# Substitutions in a nanobody against a pear ubiquitin hydrolase

The target is ubiquitin C-terminal hydrolase 12-like isoform X1 from Pyrus x bretschneideri, possibly a single domain of it.

Target sequence: MACYPFQQNGFSTSYSDSPPTHYTLKIRSFSLLTKNLEDEYESGEFEAGGYKWKLVLYPNGNKKKNVEGHISVYLEMVRAESLQNGCEVYVDFRFFLLDQNKGMFLVIQDANKKEKCFHAMMRYSGFDKLITLTSFTNPSNGYVIDDNCVIGAEVFVCKERSWQRRVSLEDQG

Starting nanobody, numbered sequentially along the chain: QVQLVETGGGLVQPGGSLRLSCTASGFTSKTVFATWYRQAPGKQRELVAVIFFASGRKNYTDSVRGRFTISRDNTKNMVYLQMNSLKPEDTAVYYCNVDIDGSWGQGTQVTVSS

Backbone model:
Amino acid sequence: MACYPFQQNGFSTSYSDSPPTHYTLKIRSFSLLTKNLEDEYESGEFEAGGYKWKLVLYPNGNKKKNVEGHISVYLEMVRAESLQNGCEVYVDFRFFLLDQNKGMFLVIQDANKKEKCFHAMMRYSGFDKLITLTSFTNPSNGYVIDDNCVIGAEVFVCKERSWQRRVSLEDQG
Amino acid sequence: QVQLVETGGGLVQPGGSLRLSCTASGFTSKTVFATWYRQAPGKQRELVAVIFFASGRKNYTDSVRGRFTISRDNTKNMVYLQMNSLKPEDTAVYYCNVDIDGSWGQGTQVTVSS
């Protein structure tokens, strides 16, 4: 088994005066997403660490995980099924929510700062309950203003491993 | 769809100044923030400066703080980066970005060489 299956559900938060390095997504009509999207909304692709990624959002919660009243957000590795058998990509990532009132980002990442493993059979990682929909849409919190919001990501590839074949970077980290 | 055009780059001696300009076809009163990034050969793109339009708040990467100033001109749909006291380490292609999901312009080359 290449990756440990148990995931931590906690996250930590901090603030950043700067946008994320890799990706920002502006959503111009957030209320329409909560009304008109059936399950999920996918962002465009972005590149980080030699791989391509997408954000996957569930504005009303990921129903397969029995989530309600929260926004679910995940990082997807694009075309993860094309990785060689036994190839594992270990990633440190964080999500950013723009507070438009303050001009700063709320930064959300795993509470234990554990790297997340991506491979051909594990294409997604993220937070089932990133933020409550009530808190996200409250105008005093600054995330949604005039129905616009900004969600971003930073993705750092920490190491790559292959049990069938040595990857040249696996011992260098 | 926003299109970005960066101008104002060039060759300058250490200690010199340049002013970069960014024109974006999508500038409106609904623009949320604008950024300048730079990329030296063989390196990853890094943030240089950000301006948040509603608050007017600005922030800078540490290596340029006090030397560079990001600003905007609402009447001309322009974002600027004033670069003073330039150093060889500032040599890079500079890109602007405005409220967009991964779209980048051609950039403008800044070369600081004695």

All structures and outcomes here come from computation, and none has been measured.

## Step 1: Val32Phe

The predicted effect of Val32Phe on binding is strongly upward. In the binder's CDR1, valine lies against target Lys26 and Gln100. Phenylalanine keeps both and also reaches Leu98, Asn148 and Val150. The ring plausibly covers nonpolar surface that valine cannot, outweighing the loss of binder Asp99's salt bridge to target Lys26. This design becomes the template, the best so far, on which the next step builds.

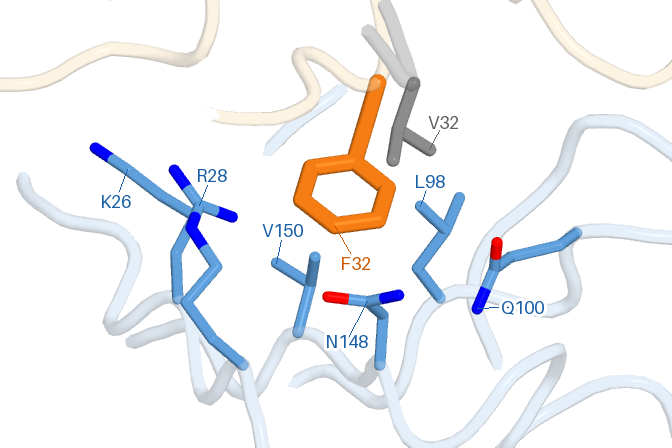
Val32Phe near target Lys26, Leu98, Gln100 and Val150, with the old side chain gray, the new one orange and target residues blue. In every panel, a dashed line is a polar contact in that particular model; the description keeps to bonds found in a majority of the models.

## Step 2: Arg57Gly

Arg57Gly probably impairs binding severely, according to the prediction. This CDR2 arginine forms a salt bridge with target Asp17 and a hydrogen bond to the backbone of Gly103. Glycine makes no lasting contact. The missing charge pair is a likely cause, though glycine may also loosen the loop. The template is unchanged.

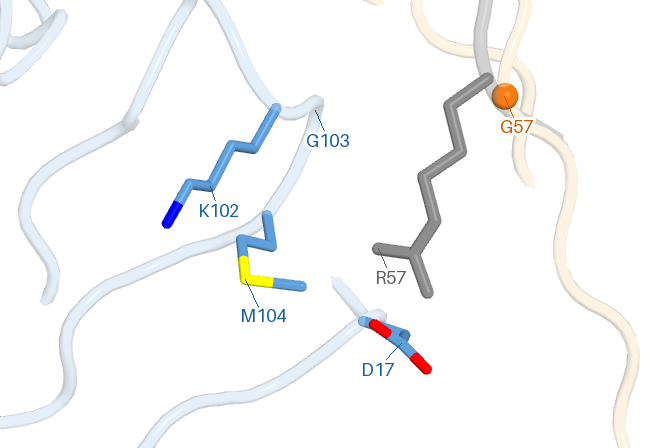
Arg57Gly with target Asp17, Lys102, Gly103 and Met104.

## Step 3: Lys30Arg/Ser55Ala

Lys30Arg/Ser55Ala is computed to be favorable for binding. In CDR1, Lys30 only grazes the target, whereas arginine hydrogen-bonds to target Gln100 and makes a backbone hydrogen bond with Arg28. In CDR2, a similarly marginal serine becomes an alanine resting against target Lys102. Either change could be responsible, and both enter the template.

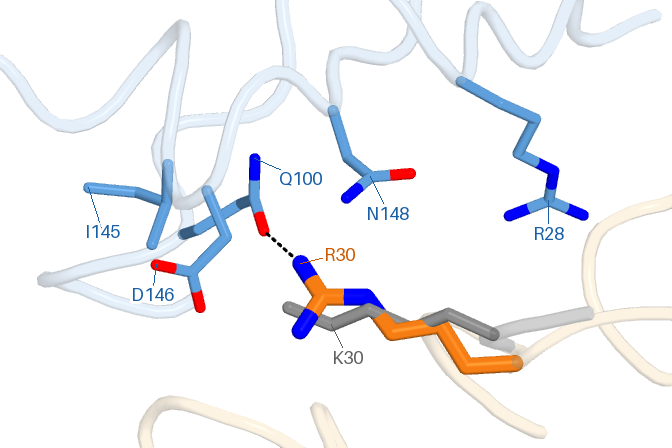
Lys30Arg with target Arg28, Gln100, Ile145 and Asn148.

## Step 4: Phe33Ser

For this binder, Phe33Ser is expected to hinder binding greatly. The CDR1 ring sits against target Pro19, Thr24 and Phe105, a largely nonpolar patch that a small polar serine is unlikely to cover. The variant cannot be placed reliably on the target, so its contacts are unknown. Phe33 stays.

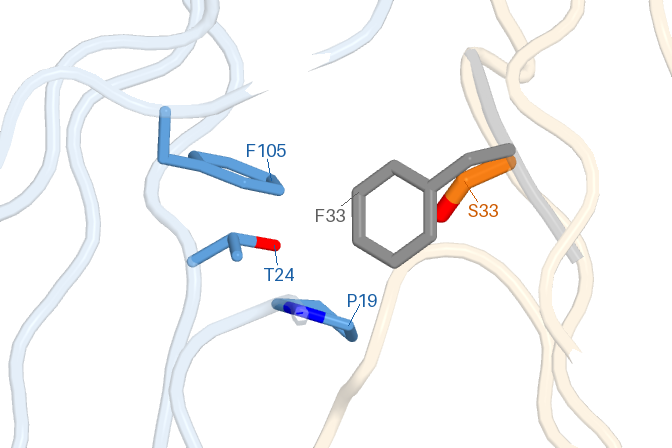
Phe33Ser laid onto the earlier design's pose, with target Pro19, Thr24 and Phe105.

## Step 5: Phe52Ile/Ala55Asp

In this model, Phe52Ile/Ala55Asp appears to leave the binder worse at binding. Phe52 in CDR2 covers target Leu98, Gly103, Met104 and Phe105, while isoleucine only brushes Asp17, Pro19 and Gly103. Binder Asp55 gives up alanine's contact with target Lys102 and forms no stable salt bridge in exchange. Both losses may contribute, and neither substitution is kept.

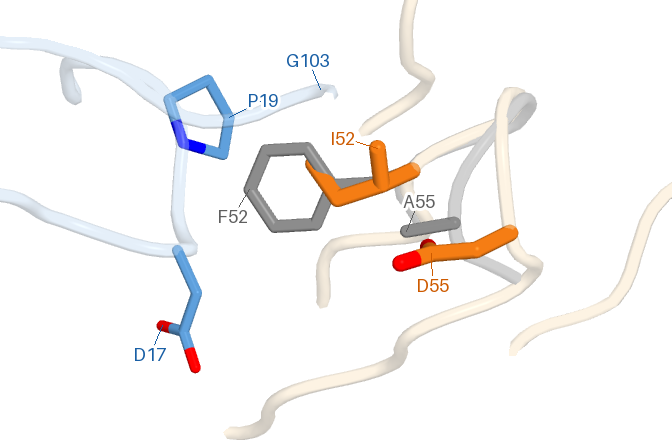
Phe52Ile/Ala55Asp, the old binder laid onto the new pose, with target Asp17, Pro19 and Gly103.

## Step 6: Asp99Asn/Ile100Met

Asp99Asn/Ile100Met appears to have essentially no effect on predicted binding. Both positions are in CDR3. Asparagine retains aspartate's backbone hydrogen bond to target Thr24 and its contact with Lys26, and adds a backbone hydrogen bond to Lys26. Methionine trades isoleucine's contact with target Pro19 for glancing ones nearby, and binder Ser29 and Arg30 lose their hydrogen bonds to target Arg28. Gains and losses may cancel. The template stands.

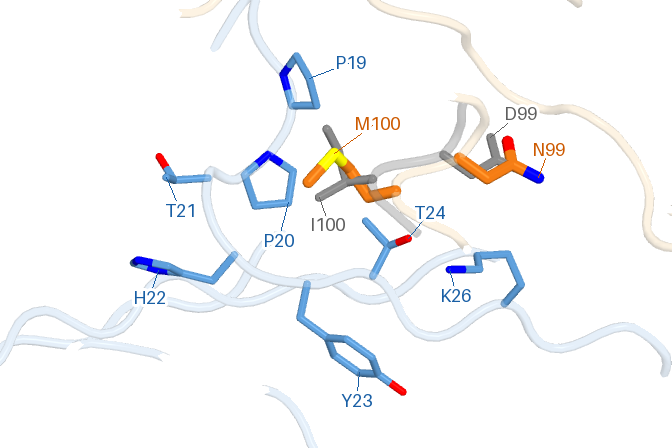
Asp99Asn/Ile100Met with target Pro19 through Thr24, and Lys26.

## Step 7: Phe52Ser/Ile100Tyr

With Phe52Ser/Ile100Tyr, predicted binding moves sharply downward. Serine removes the ring from target Leu98 and Phe105, while tyrosine introduces bulk where isoleucine met target Pro19. No dependable arrangement of the complex emerges, so we cannot separate lost coverage from possible crowding. The pair is discarded.

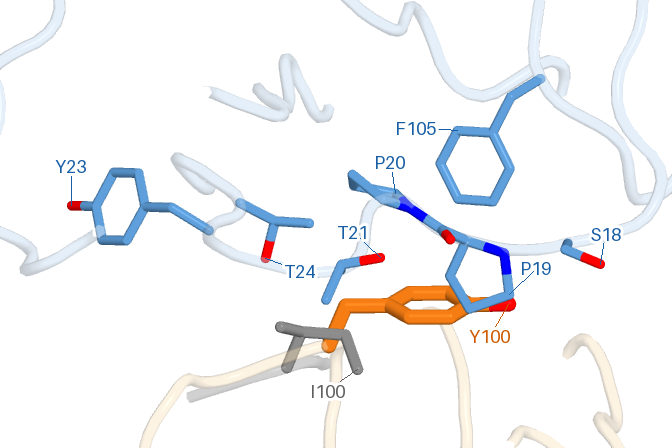
Ile100Tyr laid onto the earlier design's pose, with target Pro19, Pro20, Tyr23 and Thr24.

## Step 8: Ile100Met

Ile100Met alone probably improves binding in the model. The contact with target Pro19 gives way to a hydrogen bond between the binder's backbone and that of target Thr24. An unbranched, flexible side chain may let CDR3 settle against this strand. Comparison with step 6 suggests that Asp99Asn offset the benefit there. Met100 joins the template.

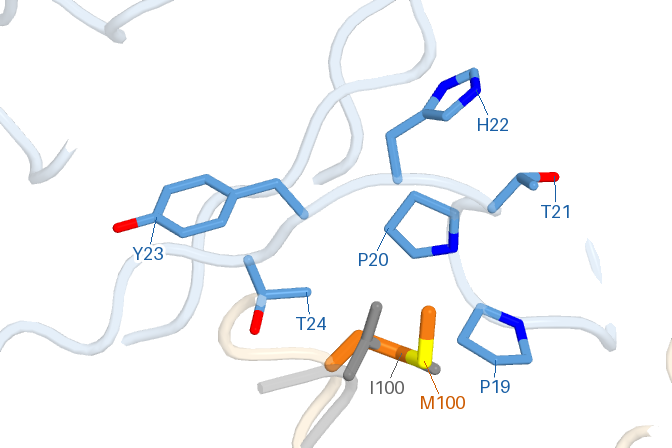
Ile100Met with target Pro19 through Thr24.

## Step 9: Asn59Ser/Asp99Tyr

Asn59Ser/Asp99Tyr is computed to be highly unfavorable. Asn59 in CDR2 rests against target Asp17, which the shorter serine scarcely reaches. Binder Asp99 makes backbone hydrogen bonds with target Thr24 and Lys26, but tyrosine holds no persistent contact. Its bulk may push CDR3 off the strand, although the serine could share the blame. The template keeps Asn59 and Asp99.

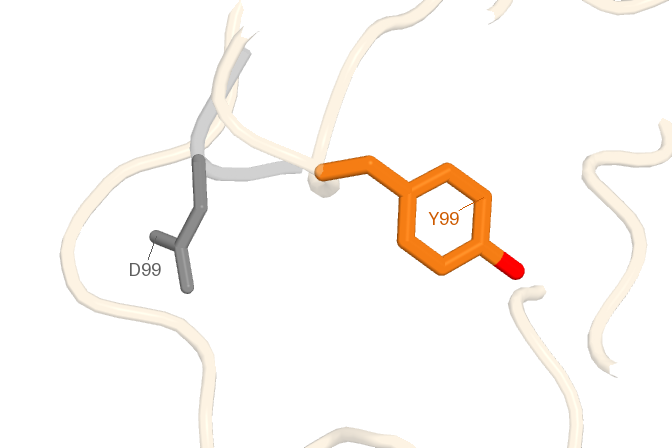
Asp99Tyr, the old binder laid onto the new pose, with no target residue near enough to draw.

## Step 10: Phe33Leu/Met100Tyr

For this binder, Phe33Leu/Met100Tyr is predicted to hinder binding severely. Leucine is hydrophobic but lacks the flat ring that meets target Pro19, Thr24 and Phe105. Tyrosine replaces the methionine whose backbone pairs with target Thr24. The variant's placement is too uncertain to interpret. As in step 7, tyrosine arrives alongside the loss of a phenylalanine, so its own cost is unknown. Neither change is retained.

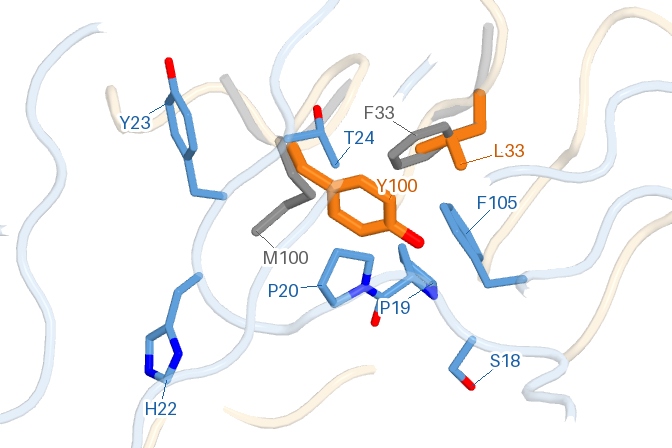
Phe33Leu/Met100Tyr laid onto the earlier design's pose, with target Pro19, Pro20, Thr24 and Phe105.

## Step 11: Ala34Val/Ala54Arg

In this model, Ala34Val/Ala54Arg appears to make the nanobody better at binding. Position 34 in CDR1 has no sustained target contact with either side chain. In CDR2, Ala54 just skims target Gln100, whereas arginine lies along Gln100 and Ile145 and hydrogen-bonds to Asn101. Binder Asp99 also gains a salt bridge with target Arg28, and binder Asn59 a hydrogen bond to Ser18.

Arginine's reach is the more visible explanation, but valine could help indirectly by shaping the binder. Both pass into the template.

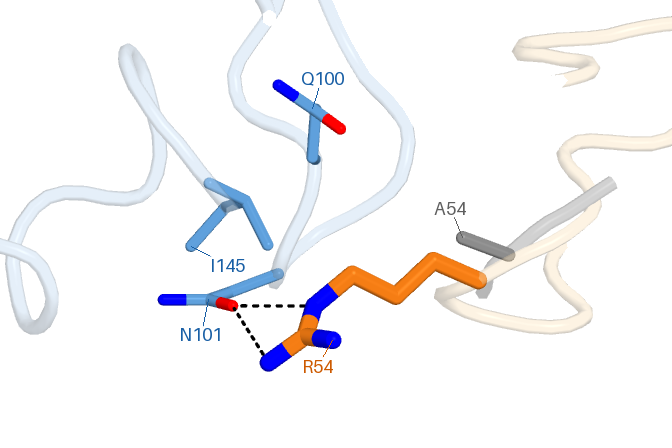
Ala54Arg with target Gln100, Asn101 and Ile145.

## Step 12: Phe33Glu/Ala55Ser

Phe33Glu/Ala55Ser appears to impair modelled binding greatly. Glutamate would put a charge against target Pro19 and Phe105, where shedding water should be costly. Serine replaces the alanine beside target Lys102. No trustworthy pose is found. Since the binder carried Ser55 earlier, glutamate is the likelier cause, though it is not tested alone. The template is unchanged.

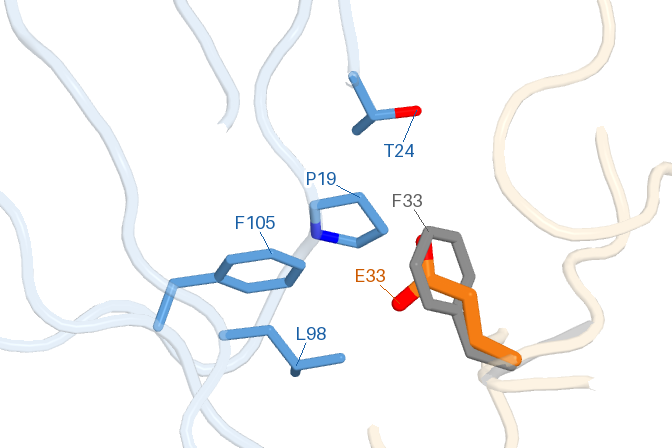
Phe33Glu laid onto the earlier design's pose, with target Pro19, Thr24, Leu98 and Phe105.

## Step 13: Phe32Tyr/Phe52Leu

For Phe32Tyr/Phe52Leu, the predicted direction of binding is steeply downward. Tyr32 keeps target Lys26, Leu98, Gln100 and Val150 but loses Arg28, Asn148 and Cys149. Leu52 keeps target Gly103 and Phe105 but loses Asp17 and Leu98. Each conservative change shrinks its footprint, which suggests that shape matters as well as hydrophobicity. Their effects cannot be separated, and both phenylalanines stay.

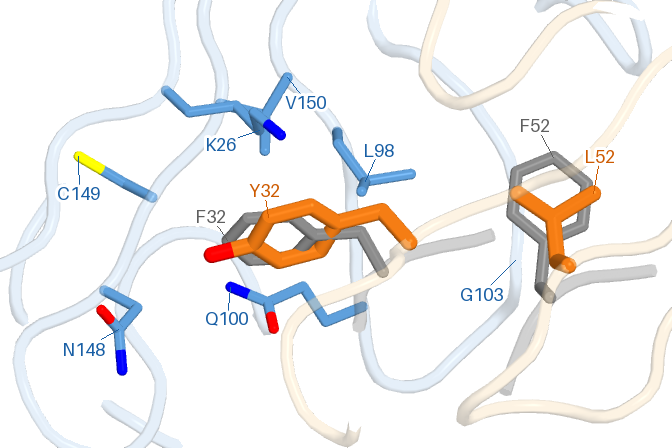
Phe32Tyr/Phe52Leu with target Lys26, Leu98, Gln100, Gly103 and Val150.

## Step 14: Phe32Ser

Phe32Ser probably weakens binding a great deal in the model. Serine hydrogen-bonds to target Lys26 but abandons the rest of the ring's site, including Leu98 and Val150. As in step 1, broad nonpolar coverage seems worth more here than a polar contact. The template retains Phe32.

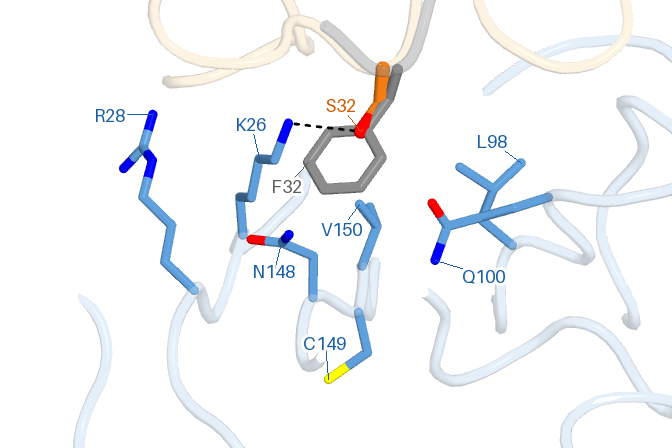
Phe32Ser with target Lys26, Arg28, Leu98, Gln100 and Val150.

## Step 15: Phe52Gln/Arg57Glu

Phe52Gln/Arg57Glu is predicted to be strongly unfavorable. Glutamine replaces the ring over target Leu98 and Phe105 with a polar amide. Glutamate reverses the charge facing target Asp17, presumably turning attraction into repulsion. The complex cannot be modelled with confidence, and either change might suffice. Both are dropped.

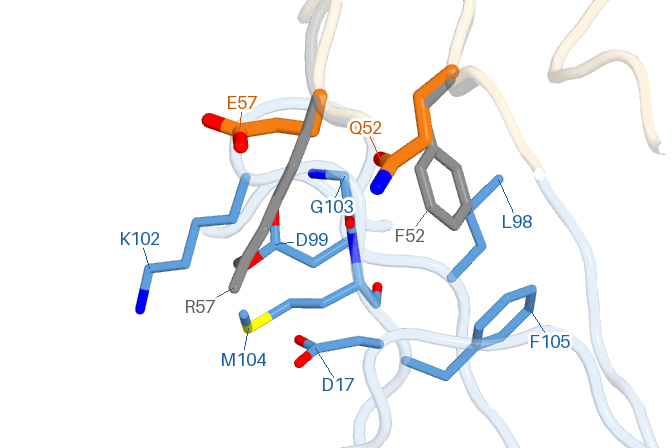
Phe52Gln/Arg57Glu laid onto the earlier design's pose, with target Asp17, Leu98, Gly103 and Phe105.

## Step 16: Phe52Asn

For this binder, Phe52Asn is expected to hinder binding greatly. Asparagine hydrogen-bonds to the backbone of target Asp17 and Gly103 but leaves Leu98 and Phe105. The binder shifts, and its Phe32 loses target Lys26 and Arg28. New contacts, including a salt bridge from binder Arg30 to target Asp146, do not compensate. This lone substitution suggests that the ring helps seat the whole nanobody. Phe52 remains.

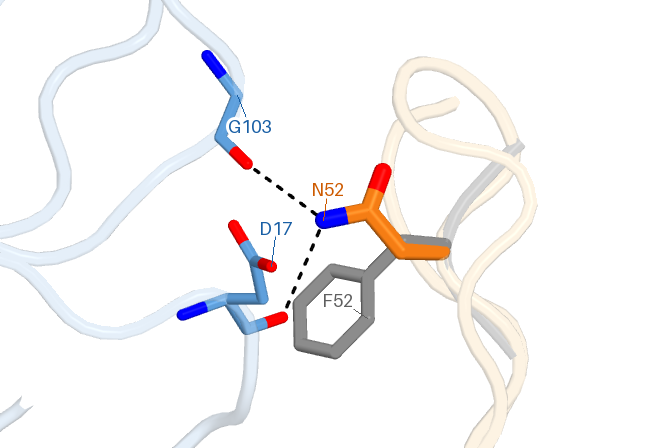
Phe52Asn, the old binder laid onto the new pose, with target Asp17 and Gly103.

## Step 17: Met100Asn

In this model, Met100Asn appears to leave binding about the same. In the current template, methionine lies along target Pro19, Pro20, His22, Tyr23 and Thr24. Asparagine instead hydrogen-bonds to the backbone of Pro20. This position evidently need not be hydrophobic, and the new bond may balance the lost packing. Met100 stays.

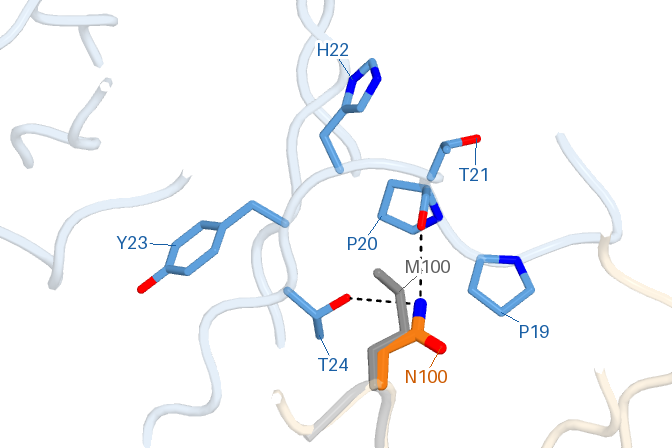
Met100Asn with target Pro19 through Thr24.

## Step 18: Phe33His

Phe33His appears to impair predicted binding severely. Histidine still meets target Pro19 but loses Phe105, and binder Asp99 loses its backbone hydrogen bond to target Lys26 and its salt bridge with Arg28. A smaller, more polar ring seems unable to span the patch. The template is unchanged.

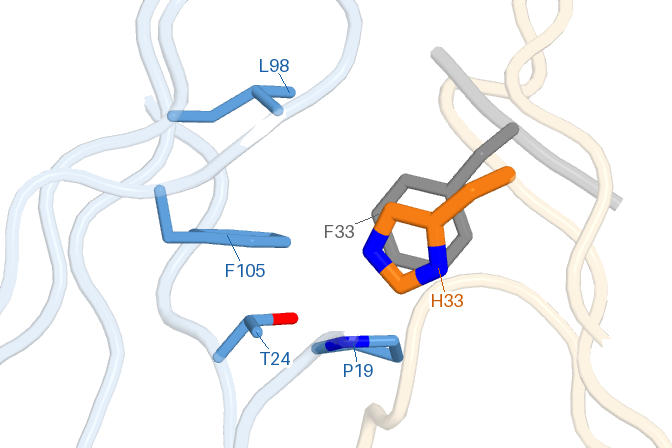
Phe33His with target Pro19, Thr24, Leu98 and Phe105.

## The resulting design

The best design is the template from step 11, carrying Lys30Arg/Val32Phe/Ala34Val/Ala54Arg/Ser55Ala/Ile100Met. It is predicted to bind far better than the starting nanobody, and its interface is modelled with confidence.

Final sequence: QVQLVETGGGLVQPGGSLRLSCTASGFTSRTFFVTWYRQAPGKQRELVAVIFFRAGRKNYTDSVRGRFTISRDNTKNMVYLQMNSLKPEDTAVYYCNVDMDGSWGQGTQVTVSS

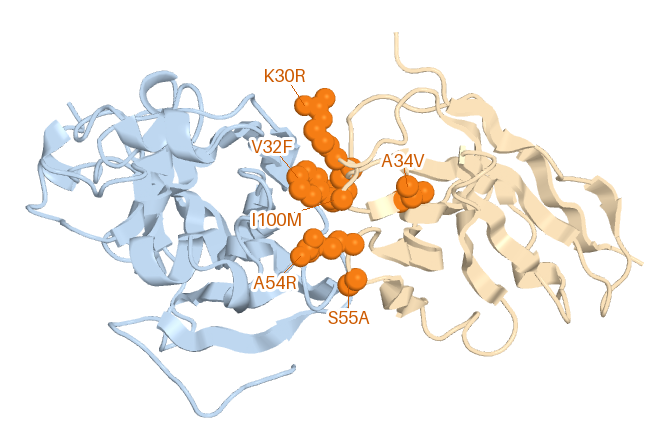
The final complex, with the target pale blue, the binder pale orange and side chains that differ from the start as orange spheres.

## What the predictions favor

The predictions favor phenylalanine at binder positions 32, 33 and 52. Phe32 covers the target surface around Lys26, Leu98 and Val150, Phe33 spans Pro19 and Phe105, and Phe52 lies over Leu98, Gly103 and Phe105.

Around these rings, they favor binder Arg57 opposite target Asp17. Binder Arg30, Val34, Arg54 and Ala55 belong to improved designs, and Asn59 sits beside target Asp17 and Ser18, but none is tested alone. In CDR3, they favor keeping Asp99 along target Thr24, Lys26 and Arg28. At binder position 100, methionine is preferred to isoleucine, and asparagine does about as well as methionine.

The clearest things to avoid are small or polar replacements for the three rings and removal of the Arg57 side chain. Tyrosine at 32, 99 or 100, aliphatic residues at 33 or 52, and acidic residues at 55 or 57 also accompany poorer predictions, though only in paired substitutions.